How do you grip a surface where greasy side chains lie among charges and exposed loop backbone? A binder has to cover the hydrophobic groups without leaving the polar ones stranded. That was the problem posed by our target, a bacterial IS630 family transposase, or possibly one domain of it. All structures and binding changes here were computed, not measured.

The target sequence: MWCVAELNPDYIEKMEDVLATYEKPYTPAEPVVCLDEKPVSLHADVRPPIPARPGRIAKRDNEYKRCGTANVFSAAEPKAGRHFTLPTPHRSAPEFAKALDTIVSSYPSARTIHVVMDNLNIHGRKSLTDYFGDHRGGSVWNRLTVHYTPKHGSWLNQAEIEISLFSRQCLGKRRIPTLAILRRESRAWNRQVNRDRVKINWRFTPRSARAKFGYKRNVFMRSKN

The starting minibinder, 63 residues in three helices: NDDDDDEEQEEILQKLGIVALELAQEMGISFSEAFRAAVDFAKENPEVTDIDEMVRRVKALLQ

Predicted starting complex, target first:
Amino acid sequence: MWCVAELNPDYIEKMEDVLATYEKPYTPAEPVVCLDEKPVSLHADVRPPIPARPGRIAKRDNEYKRCGTANVFSAAEPKAGRHFTLPTPHRSAPEFAKALDTIVSSYPSARTIHVVMDNLNIHGRKSLTDYFGDHRGGSVWNRLTVHYTPKHGSWLNQAEIEISLFSRQCLGKRRIPTLAILRRESRAWNRQVNRDRVKINWRFTPRSARAKFGYKRNVFMRSKN
Amino acid sequence: NDDDDDEEQEEILQKLGIVALELAQEMGISFSEAFRAAVDFAKENPEVTDIDEMVRRVKALLQ
Repeated sequence: MWCVAELNPDYIEKMEDVLATYEKPYTPAEPVVCLDEKPVSLHADVRPPIPARPGRIAKRDNEYKRCGTANVFSAAEPKAGRHFTLPTPHRSAPEFAKALDTIVSSYPSARTIHVVMDNLNIHGRKSLTDYFGDHRGGSVWNRLTVHYTPKHGSWLNQAEIEISLFSRQCLGKRRIPTLAILRRESRAWNRQVNRDRVKINWRFTPRSARAKFGYKRNVFMRSKN
Repeated sequence: NDDDDDEEQEEILQKLGIVALELAQEMGISFSEAFRAAVDFAKENPEVTDIDEMVRRVKALLQ
């Protein structure tokens, strides 16, 4: 049974703003960048993996050592195939400020940079001005046109596709024991996807939305008597 | 738990987004109009959680 919270006009307004931003024709003067964060648990093997032998398969011990949690700022310009993968020790206002400065610095000629992200308390002007000072921090922030997703609207953020791609292609099933290794692997992956200009093609149709969010059309429901 | 409730609301709104996409395509109405109709239907029919059934039911109401 679904208990749908009462939607307010703010949810609809923010949703329409994000969708309209995605519908804008591509132009390098006004890039659209989607940003989100992914926590990454750091794990080390407790025992060495068991190598393959004649008549036996290779094994990895299911037991692991927890080595803390890191954060990855993950962003993409879907239509240009430009990607940002920025591991940090934690998700904090200073780390957000540095990540956003890195992104903004990549678009020196843009008229504005459209950024789609949630309205987490660190995702604001204050994070930039606290870290860089009022003048520099304000200058970085003023390069943006911000489009906040509404509460419960993370499905509107194409950065979730970027995070899924990063998780599958970079992290995979590996145990990454330290932030230093996470940074090394993330940098290598990021260089490759940027070299290949891997685009995110989020076509706003029912089929593509079902595929993006993992929902399949219910074939059994359609064939029931 | 607030985190569990937020995750549930996220999933519900995500499914309603898919319903709205299908309605907008099938009926030639705006996504926002379809989304408001889907949300209103879900509030009145909380036991209906299947996307295909919800599309069918909301489409019938909008005709």

## Leu13 to Tyr

We began in the binder's first helix, where Leu13 rested against target Leu7, Tyr11 and His152. Leu13 to Tyr was a predicted gain for binding, and it was kept. Tyrosine held the same neighbours and added a hydrogen bond to the backbone of target Ala5, probably giving a hydrophobic contact a polar anchor.

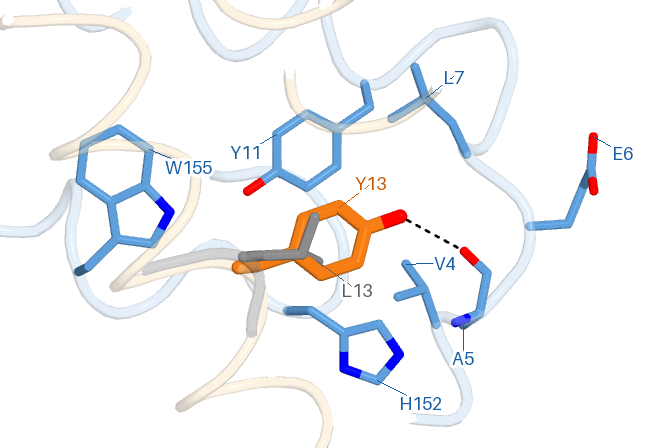
Leu13 to Tyr, with the old side chain gray, the new one orange, and target residues including Ala5, Leu7, Tyr11 and His152 blue. Each close-up shows one of several predicted models, with close polar atoms joined by dashes; only those that persist from model to model count as bonds in the text.

## Lys15 to Phe

Nearby, binder Lys15 lay against target Trp2 and Tyr215. Given Lys15 to Phe, the model expected diminished binding, so lysine stayed. The ring touched only Trp2, and binder Gln14 and Ile18 also lost Tyr215. Perhaps a rigid ring fitted less well than a flexible chain.

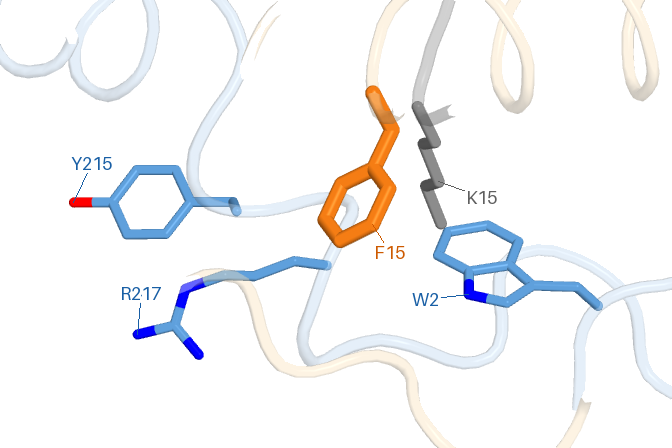
Lys15 to Phe, with target Trp2, Tyr215 and Arg217.

## Ile51 to Phe

In the third helix, binder Ile51 also touched target Tyr215. Set against the best design so far, the Ile51 to Phe variant was inferior in predicted binding and was dropped. Phenylalanine merely grazed target Arg210, and the first helix again lost contacts with Tyr215, suggesting that the extra bulk disturbed the packing.

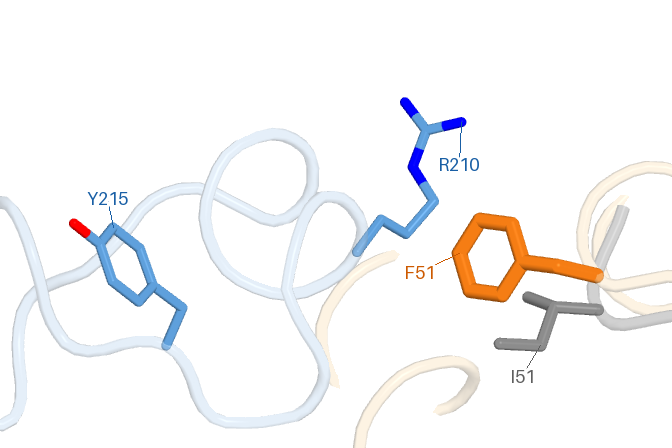
Ile51 to Phe, with target Arg210 and Tyr215.

## Glu11 to Ile, Ser32 to Ala

Binder Glu11 brushed target Tyr215, while Ser32, in the binder's second helix, hydrogen-bonded to target Glu16. Introduced together, Glu11 to Ile and Ser32 to Ala produced a modelled gain, and both were carried forward. Ile11 still only brushed Tyr215, and Ala32 touched Glu16 without the hydrogen bond. These contacts did not explain the gain.

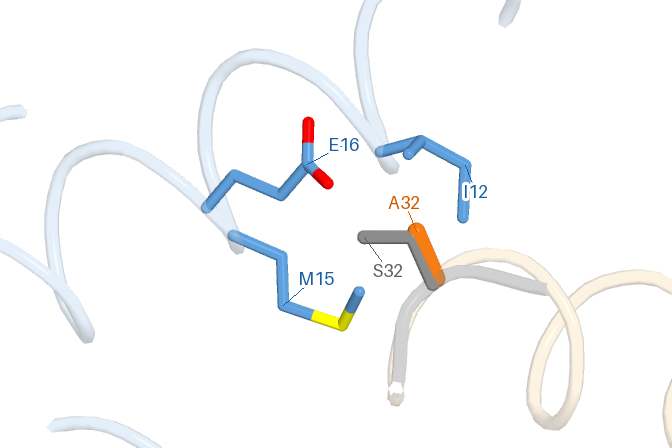
Ser32 to Ala, with target Ile12, Met15 and Glu16.

## Tyr13 to Arg, Arg56 to Asp

Binder Tyr13 held target Ala5, Leu7, Tyr11 and His152, whereas Arg56, in the binder's third helix, scarcely reached target Met221. Tyr13 to Arg with Arg56 to Asp was a large predicted loss and was discarded. The binder could no longer be placed reliably. I would suspect the charge replacing a well-packed ring, but neither substitution was tested alone.

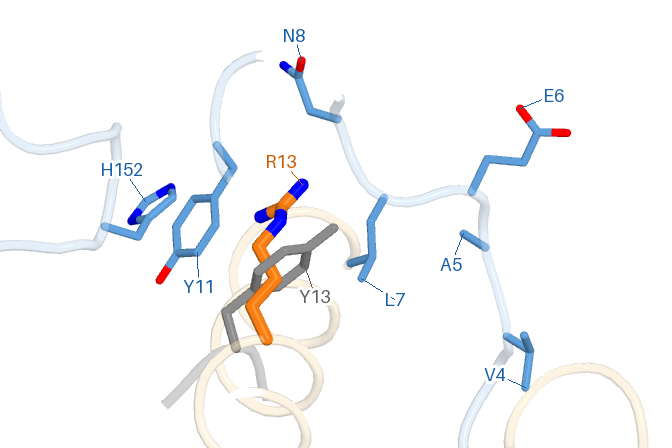
Tyr13 to Arg, with target residues including Ala5, Leu7, Tyr11 and His152.

## Phe31 to Leu

In the second helix, binder Phe31 sat among target Met15, Leu19, Trp155 and Phe204. Given Phe31 to Leu, the model expected improved binding, and leucine was adopted. It retained only Leu19, but binder Phe35 now reached Trp155. A smaller residue may have let its neighbour settle.

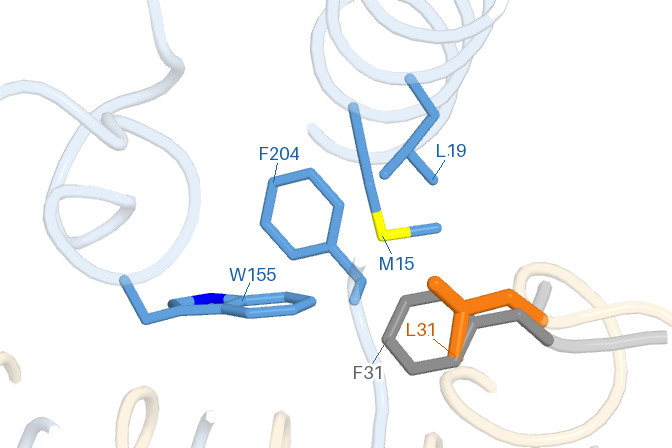
Phe31 to Leu, with target Met15, Leu19, Trp155 and Phe204.

## Gln14 to Ser, Glu47 to Tyr

Binder Gln14 touched target Phe213 and hydrogen-bonded to target Tyr215; Glu47, in a binder loop, skimmed target Met1. The variant with Gln14 to Ser and Glu47 to Tyr was computed to bind less well than the best design so far, and was set aside. Ser14 met target Trp155 and Phe213, and Tyr47 leaned on Met1. Losing the Tyr215 contacts, and the salt bridge from binder Glu22 to target Arg217, may have outweighed those additions.

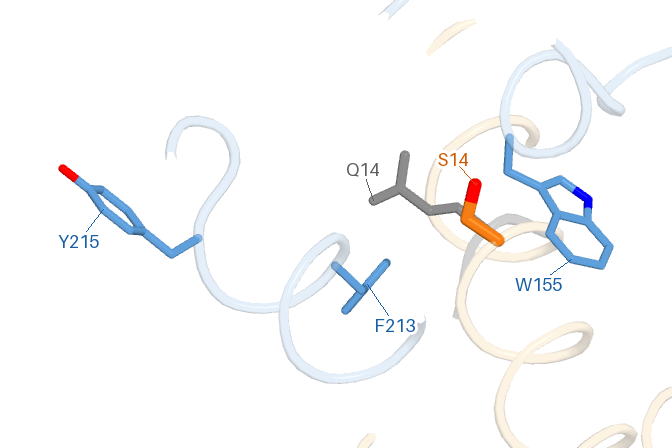
Gln14 to Ser, with target Trp155, Phe213 and Tyr215.

## Gln14 to Met, Arg36 to Tyr, Glu47 to Gly

The same two positions then changed along with the binder's second-helix Arg36, which hardly touched target Leu7 and Ile12. Gln14 to Met, Arg36 to Tyr and Glu47 to Gly together produced a predicted gain, and all were kept.

The binder shifted on the target. Met14 lay against target Lys212 and Phe213, and Gly47 had no lasting contact. Tyr36 covered target Leu7, Ile12 and Met15 and hydrogen-bonded to target Glu16. A ring tipped with a hydroxyl plausibly suited this greasy patch with its acidic edge, though the credit belonged to the whole set.

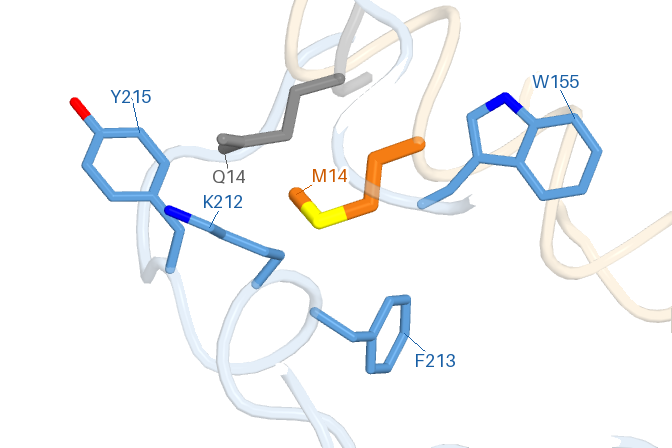
Gln14 to Met, with target Trp155, Lys212, Phe213 and Tyr215.

## Glu8 to Ala, Lys43 to Glu, Pro46 to Arg

Binder Glu8 grazed target Met1, binder Lys43 touched target Val4 and paired with its Glu6, and binder Pro46 met target Met1 and the Trp2 backbone. Combining Glu8 to Ala, Lys43 to Glu and Pro46 to Arg was a loss for modelled binding, and none was retained. Ala8 made no stable contact, while Arg46 preserved proline's contacts. Glu43 kept Val4 but lost the salt bridge, and may have repelled Glu6.

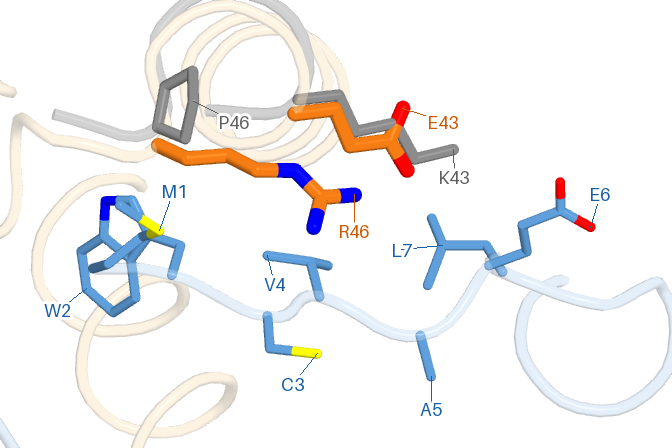
Pro46 to Arg and Lys43 to Glu, with target residues including Met1, Trp2, Val4 and Glu6.

## Ile12 to Leu

Back in the first helix, binder Ile12 nestled against target Trp2 and Val4. Given Ile12 to Leu, the model expected greatly diminished binding, so isoleucine remained. Leucine kept only Val4, and the binder moved. Since these residues are isomers, the position of the branch probably mattered.

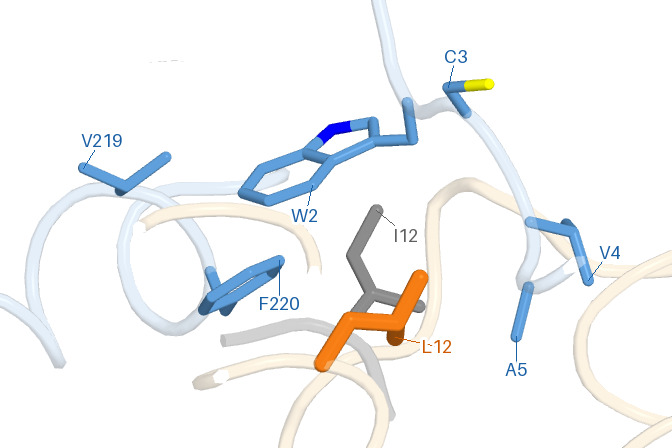
Ile12 to Leu, with target residues including Trp2, Cys3 and Val4.

## Ile11 to Glu, Leu21 to Ala

By now, binder Ile11 rested on target Tyr215, and Leu21, along the same helix, on target Trp202 and Arg203. Against the best design so far, the variant with Ile11 to Glu and Leu21 to Ala was far inferior in predicted binding and was rejected. The binder shifted, with Glu11 lacking a steady partner and Ala21 meeting target Phe204 and Pro206. Giving up hydrophobic bulk at either position could have loosened the helix.

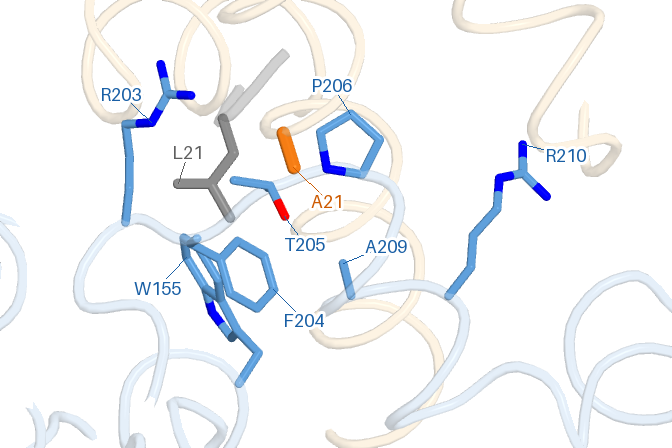
Leu21 to Ala, with target residues including Trp155, Arg203, Phe204 and Pro206.

## Ile12 to Ala

Binder Ile12, still against target Trp2 and Val4, changed again. Introduced into the best design so far, Ile12 to Ala produced a computed loss and was not kept. Alanine only skimmed target Trp2 and Cys3, apparently too short to fill the space. Notice that leucine had cost more: an ill-fitting side chain may be worse than a gap.

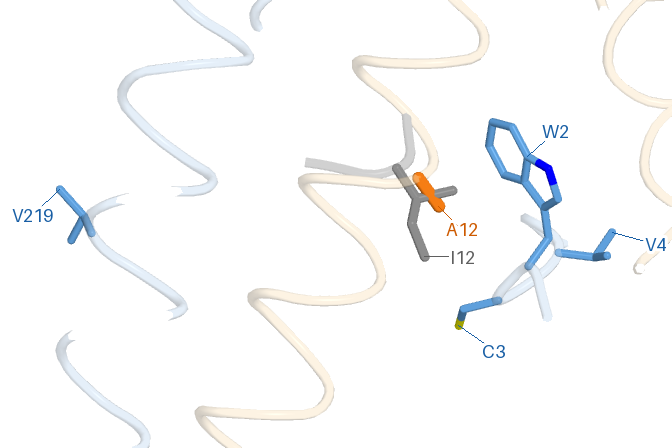
Ile12 to Ala, with target Trp2, Cys3, Val4 and Val219.

## Lys15 to Met, Leu31 to Val

Binder Lys15 now touched target Trp2 and Phe213, and binder Leu31 touched target Leu19, Trp155 and Trp202. Lys15 to Met with Leu31 to Val was a predicted gain, and both went forward. Each kept its partners, while binder Asp6 and Glu8 gained hydrogen bonds to target His152 and the Trp2 backbone, respectively. An uncharged, flexible chain may have suited the aromatic neighbours, or the smaller valine may have eased the fit.

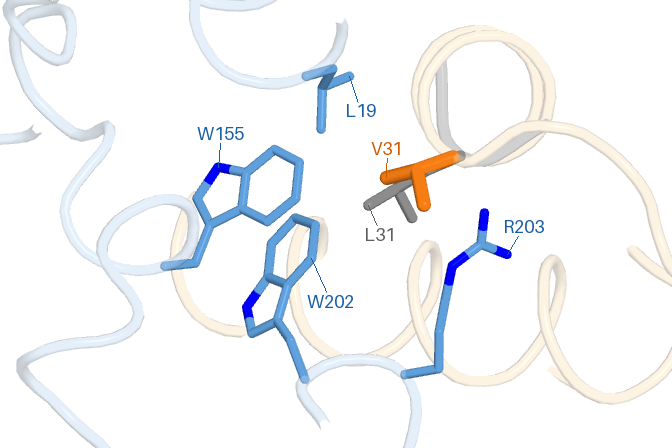
Leu31 to Val, with target Leu19, Trp155, Trp202 and Arg203.

## Phe35 to Val

From the second helix, binder Phe35 spanned target Leu7, Tyr11, Met15 and Trp155. Given Phe35 to Val, the model expected much weaker binding, and phenylalanine stayed. Valine reached only target Met15, so the broad ring was probably needed to bridge this cluster.

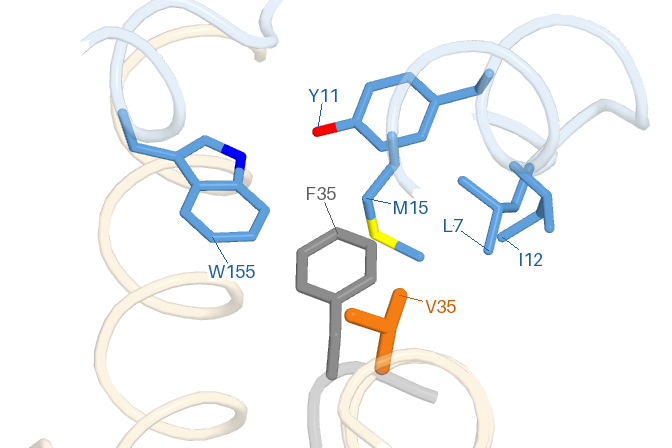
Phe35 to Val, with target Leu7, Tyr11, Ile12, Met15 and Trp155.

## Lys43 to Ser, Pro46 to Lys

Binder Lys43 still engaged target Val4 and Glu6, and the binder's loop residue Pro46 lay on target Cys3. In predicted binding, the variant with Lys43 to Ser and Pro46 to Lys was about level with the best design so far, which stood. Lys46 kept Cys3, while Ser43 just brushed Val4 and gave up the salt bridge. That bridge seemed dispensable, unless the new lysine compensated.

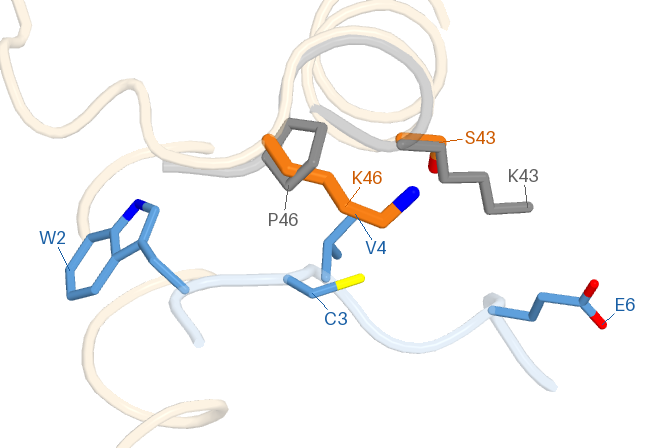
Pro46 to Lys and Lys43 to Ser, with target Trp2, Cys3, Val4 and Glu6.

## What the target wanted

The best design overall carried Glu11 to Ile, Leu13 to Tyr, Gln14 to Met, Lys15 to Met, Phe31 to Val, Ser32 to Ala, Arg36 to Tyr and Glu47 to Gly. It had a confidently modelled interface and was predicted to bind far better than the start.

Its sequence: NDDDDDEEQEIIYMMLGIVALELAQEMGISVAEAFYAAVDFAKENPGVTDIDEMVRRVKALLQ

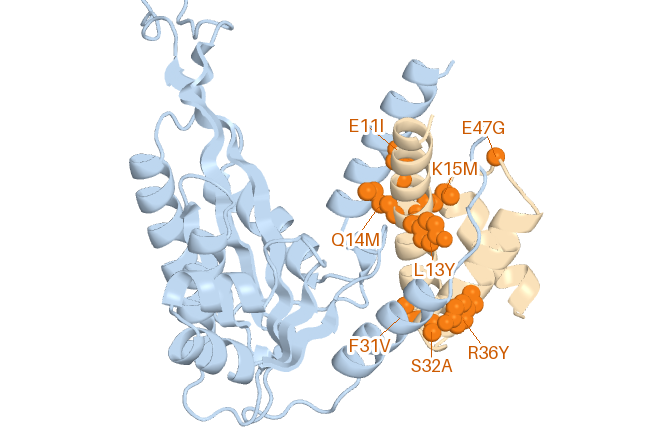
The final complex, with the target pale blue, the binder pale orange and the substituted side chains as orange spheres.

So what did the predictions favor? The clearest evidence came from single substitutions in the binder: isoleucine at 12 against target Trp2 and Val4, tyrosine at 13 bonding to the target backbone, a broad ring at 35, and a smaller aliphatic residue beside it at 31. Combined substitutions suggested, less firmly, hydrophobic side chains at binder positions 11 and 21, methionines at 14 and 15 against target Phe213, and tyrosine at 36 reaching target Glu16.

The predictions disfavored phenylalanine at binder positions 15 and 51, reshaping or trimming 12, and shrinking 35. Arginine at 13 and an acid at 43 were also suspect. Greasiness alone was not enough: the model favored hydrophobic side chains shaped to their places, with polar tips where the target offered a partner.